Side-chain changes in a minibinder for a sigma-70 factor

The surface covered by this binder is mostly helical, with hydrophobic patches interspersed with lysines, arginines and asparagines. It belongs to a sigma-70 family RNA polymerase sigma factor from Eubacteriales, and the sequence shown may be a single domain of that protein. Every structure and outcome here is a computed prediction, not a measurement.

Target sequence: MNISDKNITTLLESRNEQALKLLSEKYGGLCSSISYNVLGNRSDSEEVTNDTYMKVWNTIPPEKPRSLCAYVAKIVRNLSLDKLRYNNRSKRCGETDALLSELEECIPATDNTEKSAENNELKSVLNAFLAQLDERTRKIFVLRYFACYSIADISERLAITETNTTSILNRTRTKLRKYLSDKDVYIQKGE

Starting binder, 63 residues: MTKKEKQLEKMRESVEALYKAFGGNEKFKEYADEYLENFEEDGDDEDYEDFFDFLFDFQLVFL

Predicted starting complex, target first:
Amino acid sequence: MNISDKNITTLLESRNEQALKLLSEKYGGLCSSISYNVLGNRSDSEEVTNDTYMKVWNTIPPEKPRSLCAYVAKIVRNLSLDKLRYNNRSKRCGETDALLSELEECIPATDNTEKSAENNELKSVLNAFLAQLDERTRKIFVLRYFACYSIADISERLAITETNTTSILNRTRTKLRKYLSDKDVYIQKGE
Amino acid sequence: MTKKEKQLEKMRESVEALYKAFGGNEKFKEYADEYLENFEEDGDDEDYEDFFDFLFDFQLVFL
Repeated sequence: MNISDKNITTLLESRNEQALKLLSEKYGGLCSSISYNVLGNRSDSEEVTNDTYMKVWNTIPPEKPRSLCAYVAKIVRNLSLDKLRYNNRSKRCGETDALLSELEECIPATDNTEKSAENNELKSVLNAFLAQLDERTRKIFVLRYFACYSIADISERLAITETNTTSILNRTRTKLRKYLSDKDVYIQKGE
Repeated sequence: MTKKEKQLEKMRESVEALYKAFGGNEKFKEYADEYLENFEEDGDDEDYEDFFDFLFDFQLVFL
């Protein structure tokens, strides 16, 4: 498929609805992969994918993203996570704060602002760490800390015991702690 | 080396590492290379920061 992003943005700016067809042809696989993997069901995935195309349609113009791919990925990610949080809203009391604390405990802290890592450095180092994990461990970690799944939901989705899920998460946090320490990555104390 | 040349070097290293981690996935490589081409042409610091969010989205693709 040889669809150019420039052709898509040109059609969007001229309000030509063929832009939506080209978006689905070029980016439909990307959108469905992200949304299905986050939401776990086809109906919600299709809804979010269509909402993504409409958001692009409604925001370009006037938005002028330098990468249409990155813009589409950002929108489908955000809509998927919003949908997931809405679907789980009755289960979420207090759990998000505890998850943030668990992840923050892996990141060493410093009073020295010159040593404090910037957010893009932390994201880069975290992404490199995740890339080194085996596929199952990476799935569990991403679902837990990025998609805020409960241990029970992760265990059910992957058909493993909650004891196995917890054990994998514990070992992975220990590895992350060491990895960040070895890279001299710190965050500012009290944040 | 200029700031942009250092940014490009780091971006390329990240793409290569993830390409290997994702089993040599050609679709990932295609999207990542297109971002790099656009960044080299007229990318700025915000585009550099957004790149790492963009790369992280592929963790969701390969769940």

The binder has three helices. The third, with its short tail, makes most of the contacts, reaching target residues from Leu30 to Val38, Arg66 to Arg77 and Asn120 to Phe146. Helix 1 rests against target Ala131, and helix 2 lies beside target Tyr27 and Cys69. Each step makes one change to the incumbent, the best design so far, and is judged against it.

1. V61A shortens a valine at the end of binder helix 3 that rests on target Ile34 and forms a backbone hydrogen bond to Asn37. The variant is predicted to associate far more readily than the starting design and becomes the incumbent. Ala61 keeps the hydrogen bond but gives up the packing. Alanine favors a helix more than the β-branched valine does, and it may also relieve crowding.

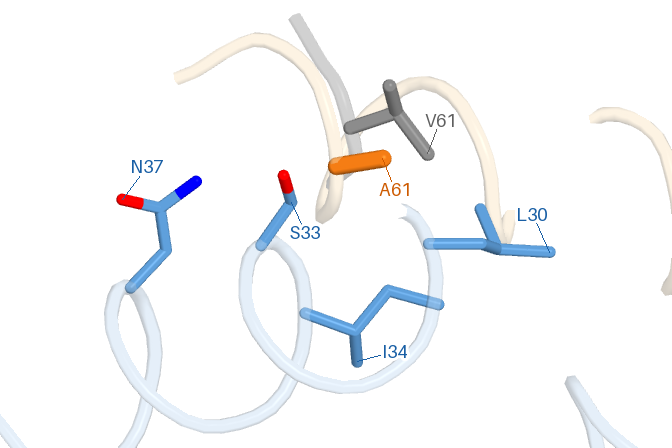
V61A beside target Leu30, Ser33, Ile34 and Asn37, with the old side chain gray, the new one orange and target residues blue. Only one of the repeated predictions is pictured each time, with dashes for its possible hydrogen bonds; the text goes by what most predictions agree on, which may be fewer bonds.

2. A21L enlarges a helix 1 alanine that touches target Ala131 and hydrogen-bonds through its backbone to Arg138. The computed effect on affinity is strongly detrimental, and the change is dropped. Leu21 touches both target residues, but the hydrogen bond disappears, and binder Gln59 leaves target Val142. The larger side chain probably hinders a close approach.

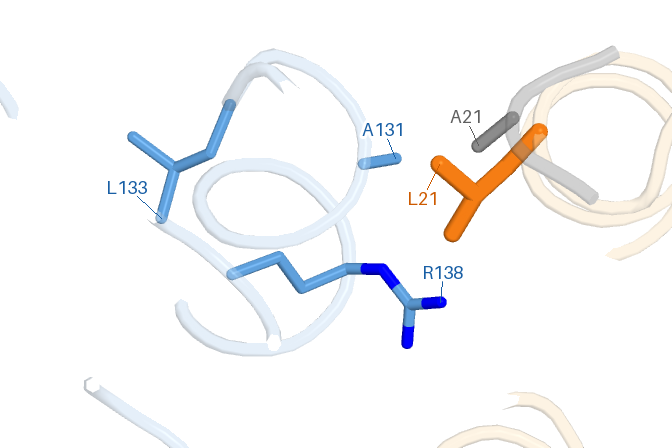
A21L with target Ala131, Leu133 and Arg138.

3. D57F replaces a helix 3 aspartate that lies against target Ala73 and forms a salt bridge with Arg77. In the model, it appears to impair binding severely, so Asp57 stays. The ring contacts target Ala73, Lys74 and Arg77, but this packing seems a poor substitute for a charge pair on a basic patch.

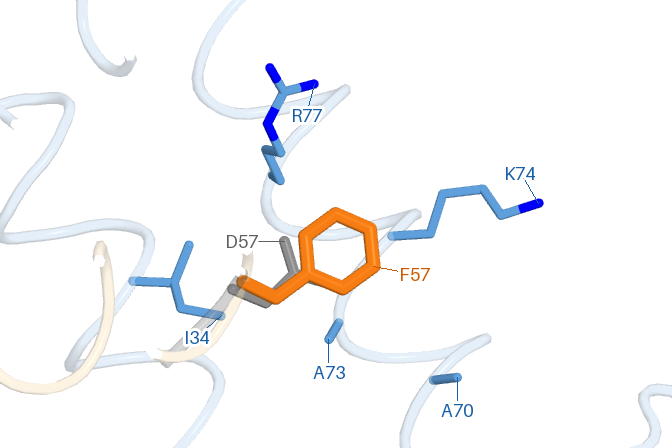
D57F among target Ile34, Ala70, Ala73, Lys74 and Arg77.

4. F52W enlarges a helix 3 aromatic residue that covers target Lys123 and Ser124 and makes a backbone hydrogen bond to Asn127. The model expects binding to hold about level, and the incumbent stands. Trp52 preserves these contacts and also reaches target Asn120. The site apparently accommodates a larger ring without rewarding it.

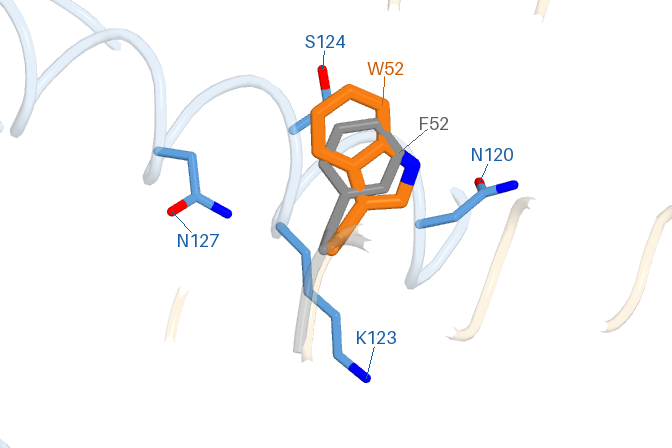
F52W with target Asn120, Lys123, Ser124 and Asn127.

5. Y31L removes a helix 2 tyrosine that contacts target Tyr27 and Cys69 and hydrogen-bonds to the backbone of Lys26. The variant is predicted to associate about as readily as the incumbent and is not adopted. Leu31 retains only the contact with target Cys69, suggesting that the tyrosine's other interactions add little on balance.

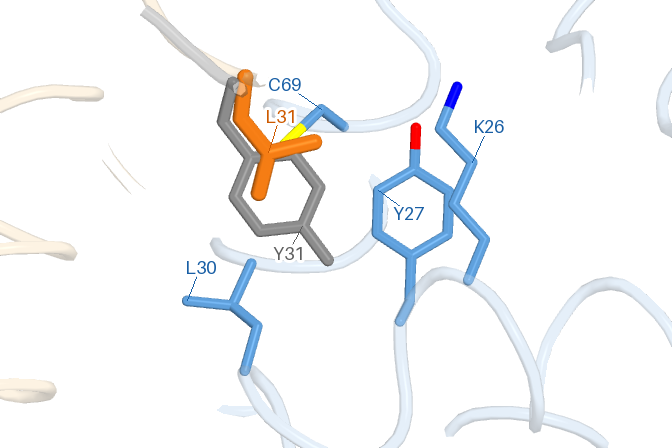
Y31L near target Lys26, Tyr27, Leu30 and Cys69.

6. S14I replaces a helix 1 serine that has no consistent contact with the target. The expected effect on affinity is beneficial, and S14I joins V61A in the incumbent. Ile14 settles against target Asn127 and Ala128, and binder Gln59 reaches target Phe146, although binder Tyr35, Phe56 and Leu60 give up some packing. The newly buried surface plausibly outweighs those losses.

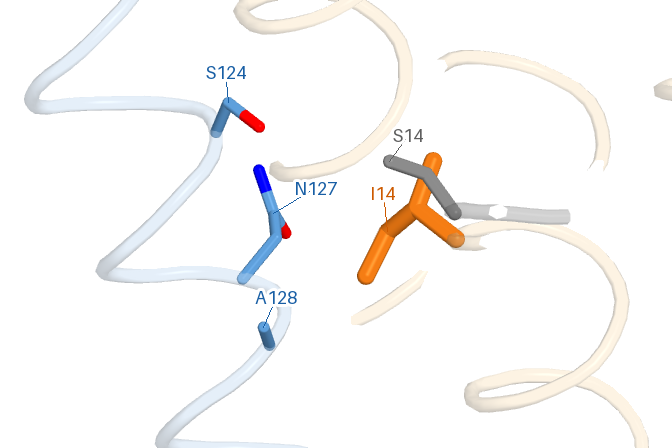
S14I with target Ser124, Asn127 and Ala128.

7. L63E puts an acidic side chain at the binder's last position, where leucine lies against target Asn37, Lys139, Val142 and Leu143. The change appears to impair predicted binding greatly and is rejected. The variant cannot be placed reliably on the target, so its contacts are unknown. The cost of burying a charge against valine and leucine is a likely cause.

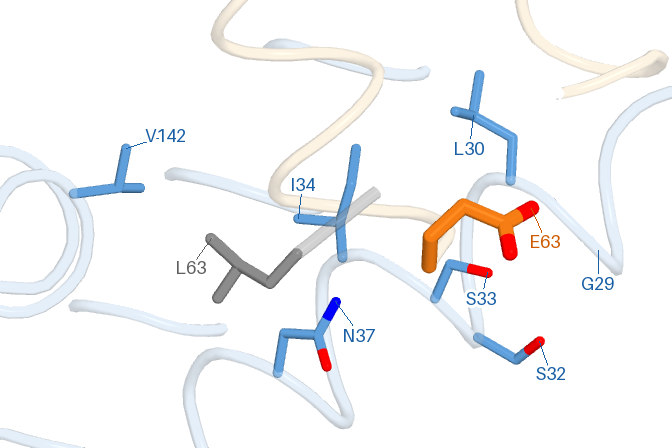
L63E laid onto the incumbent's pose, near target Leu30, Ser33, Ile34, Asn37 and Val142.

8. D57A trims the binder aspartate that meets target Ala73 and Arg77 to a methyl side chain. The model expects binding to fall sharply, and the incumbent is kept. Ala57 only grazes target Ile34 and Ala73, and binder Gln59 loses a hydrogen bond to target Asn127. As with phenylalanine, the salt bridge is gone, which points to charge more than size.

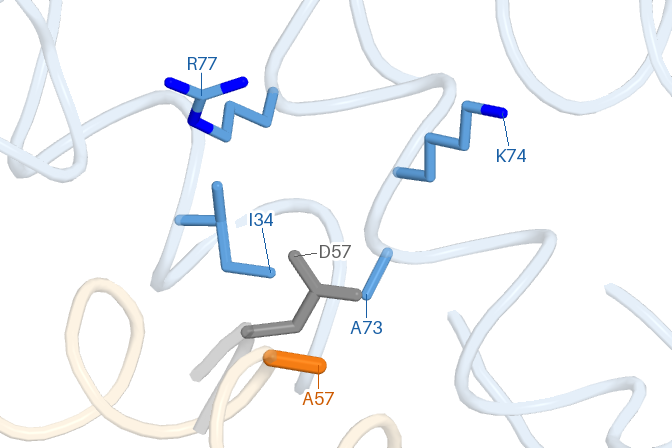
D57A with target Ile34, Ala73, Lys74 and Arg77.

9. L60Q introduces an amide in helix 3, where leucine contacts target Val38, Arg77, Val142 and Phe146 and makes a backbone hydrogen bond to Asn37. The variant is predicted to associate far less readily than the incumbent and is set aside. No dependable structure of the complex emerges. Glutamine would probably find few hydrogen-bond partners in this largely nonpolar pocket.

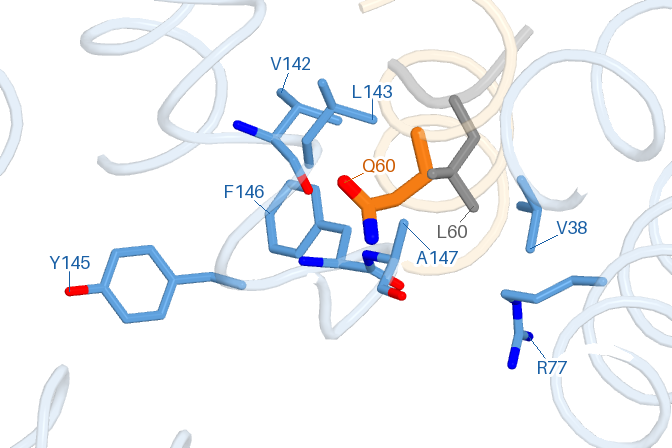
L60Q laid onto the incumbent's pose, among target Val38, Arg77, Val142, Leu143 and Phe146.

10. E34K reverses the charge of a helix 2 glutamate that sits near the like-charged target Asp5 and forms a salt bridge with target Lys26. The modelled effect on affinity is strongly detrimental, so Glu34 remains. Lys34 finds no lasting partner, and binder Gln59 loses its hydrogen bond to target Asn127. Pairing with Lys26 seems to matter more than any repulsion from Asp5.

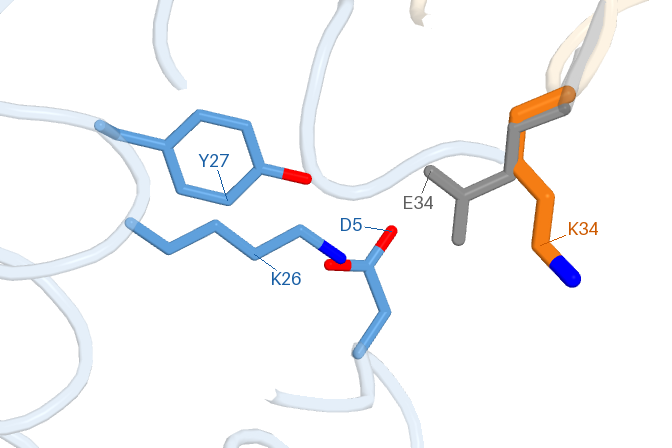
E34K near target Asp5, Lys26 and Tyr27.

11. Q59L replaces the helix 3 glutamine that hydrogen-bonds to target Asn127 and touches Leu130, Val142 and Phe146. In the prediction, it appears to impair binding severely and is discarded. Leu59 touches only target Leu130 and Ala131. Binder Asp53, Leu55 and Phe56 lose packing around target Lys123 and Asn127, while some packing is gained elsewhere. The glutamine's hydrogen bond may help to position this helix.

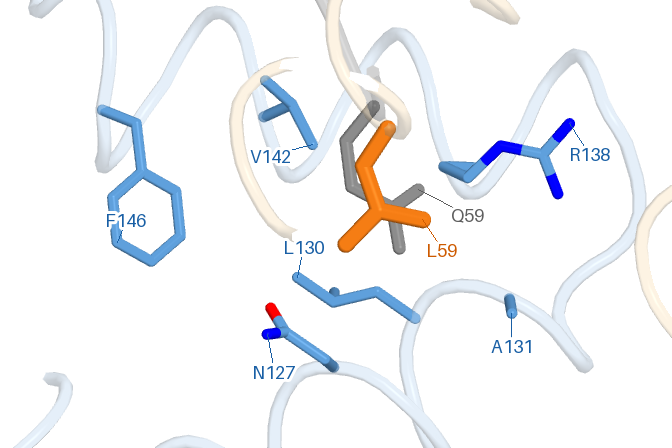
Q59L among target Asn127, Leu130, Ala131, Arg138, Val142 and Phe146.

12. D57P puts proline in helix 3, in place of the aspartate that touches target Ala73 and pairs with Arg77. The model expects binding to fall, and the incumbent stands. Pro57 keeps the Ala73 contact but loses the salt bridge, the probable cause. The contacts do not explain why proline, which usually strains a helix, costs less than alanine.

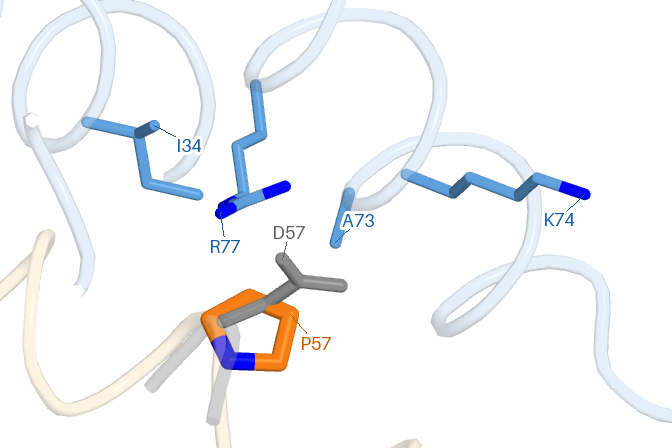
D57P with target Ile34, Ala73, Lys74 and Arg77.

13. F52D exchanges the binder ring covering target Lys123 and Ser124 for a short acidic side chain. The variant is expected to associate far less readily than the incumbent, so Phe52 stays. Its placement on the target is too uncertain to assign contacts. Since tryptophan is tolerated, the site probably needs broad packing, which a possible charge pair with Lys123 cannot replace.

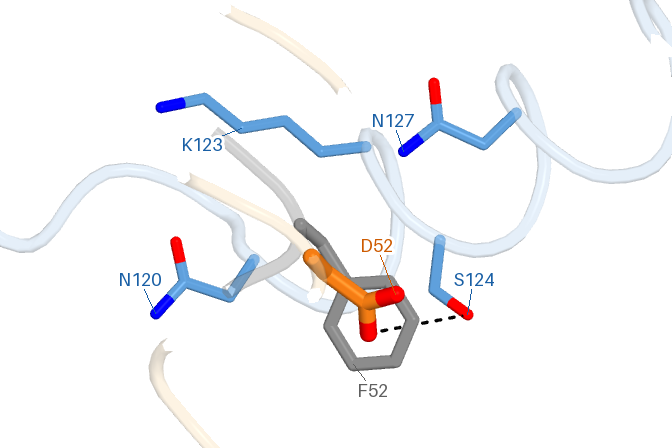
F52D with target Asn120, Lys123, Ser124 and Asn127.

14. L60W substitutes an indole ring for the binder leucine that sits among target Val38, Arg77, Val142 and Phe146. The predicted effect on affinity is strongly detrimental, and the change is dropped. The model gives no trustworthy bound arrangement. Taken with L60Q, this suggests a pocket that selects for size as well as nonpolar character.

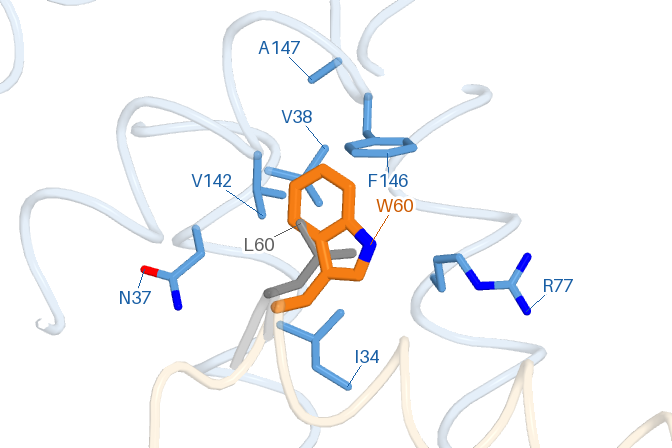
L60W among target Ile34, Asn37, Val38, Arg77, Val142 and Phe146.

15. F58T replaces a helix 3 phenylalanine that leans on target Leu30. It appears to impair modelled binding greatly and is not kept. Thr58 merely brushes target Ala73, and binder Ala61 loses its backbone hydrogen bond to target Asn37. Threonine is probably too short to reach Leu30 and may also unsettle the end of the helix.

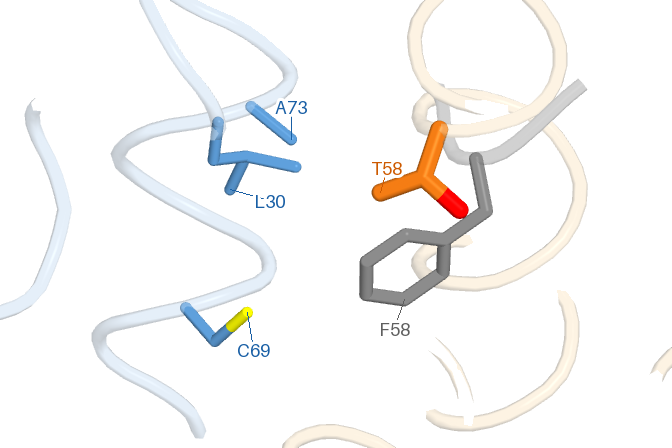
F58T near target Leu30, Cys69 and Ala73.

16. F54I replaces a helix 3 phenylalanine that leans on target Cys69 and Ala70. The model expects binding to rise, and the change enters the incumbent. Ile54 keeps both partners, while binder Phe58, Leu60 and Phe62 gain contacts with target Cys69, Ile34 and Leu30, respectively. The smaller side chain may let its neighbors sit closer.

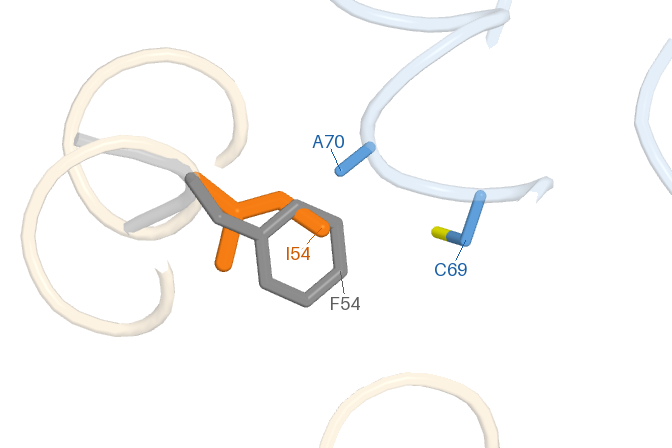
F54I with target Cys69 and Ala70.

17. K10S shortens a helix 1 lysine that makes only glancing contact with target Ser124. The variant is predicted to associate far less readily than the incumbent, so Lys10 stays. Ser10 makes the same faint contact, which cannot explain the result. The effect may be indirect, because binder Ile14 leaves target Asn127 and Ala128, and binder Asp53 loses packing against target Lys123.

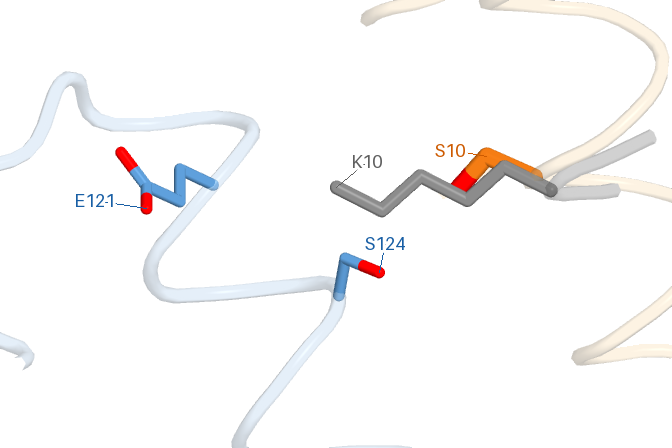
K10S near target Glu121 and Ser124.

The best design overall carries V61A, S14I and F54I. It is predicted to bind far better than the starting design, and its interface is modelled with confidence.

Final sequence: MTKKEKQLEKMREIVEALYKAFGGNEKFKEYADEYLENFEEDGDDEDYEDFFDILFDFQLAFL

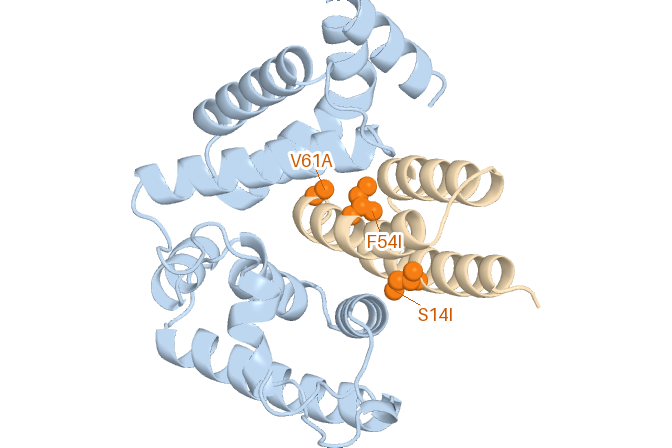
The whole final complex, with the target pale blue, the binder pale orange and the side chains changed by S14I, F54I and V61A as orange spheres.

Against this target, the predictions favor an interface carried by binder helix 3 and its tail, with nonpolar side chains matched in size to their sites. On the binder, that means an aromatic ring at 52, phenylalanine at 58 and leucines at 60 and 63, with the more compact isoleucine at 54 and alanine at 61. Helix 1 contributes through isoleucine at 14 and a small residue at 21, while position 31 accepts either tyrosine or leucine.

The predictions also favor specific polar partners: binder Asp57 for target Arg77, binder Glu34 for target Lys26, and binder Gln59 for target Asn127. Binder Lys10 is worth retaining, although its role is unclear. The changes to avoid are added bulk at binder positions 21 and 60, polar or charged replacements at 52, 58, 60 and 63, and loss of the polar pairings, even in exchange for more hydrophobic surface.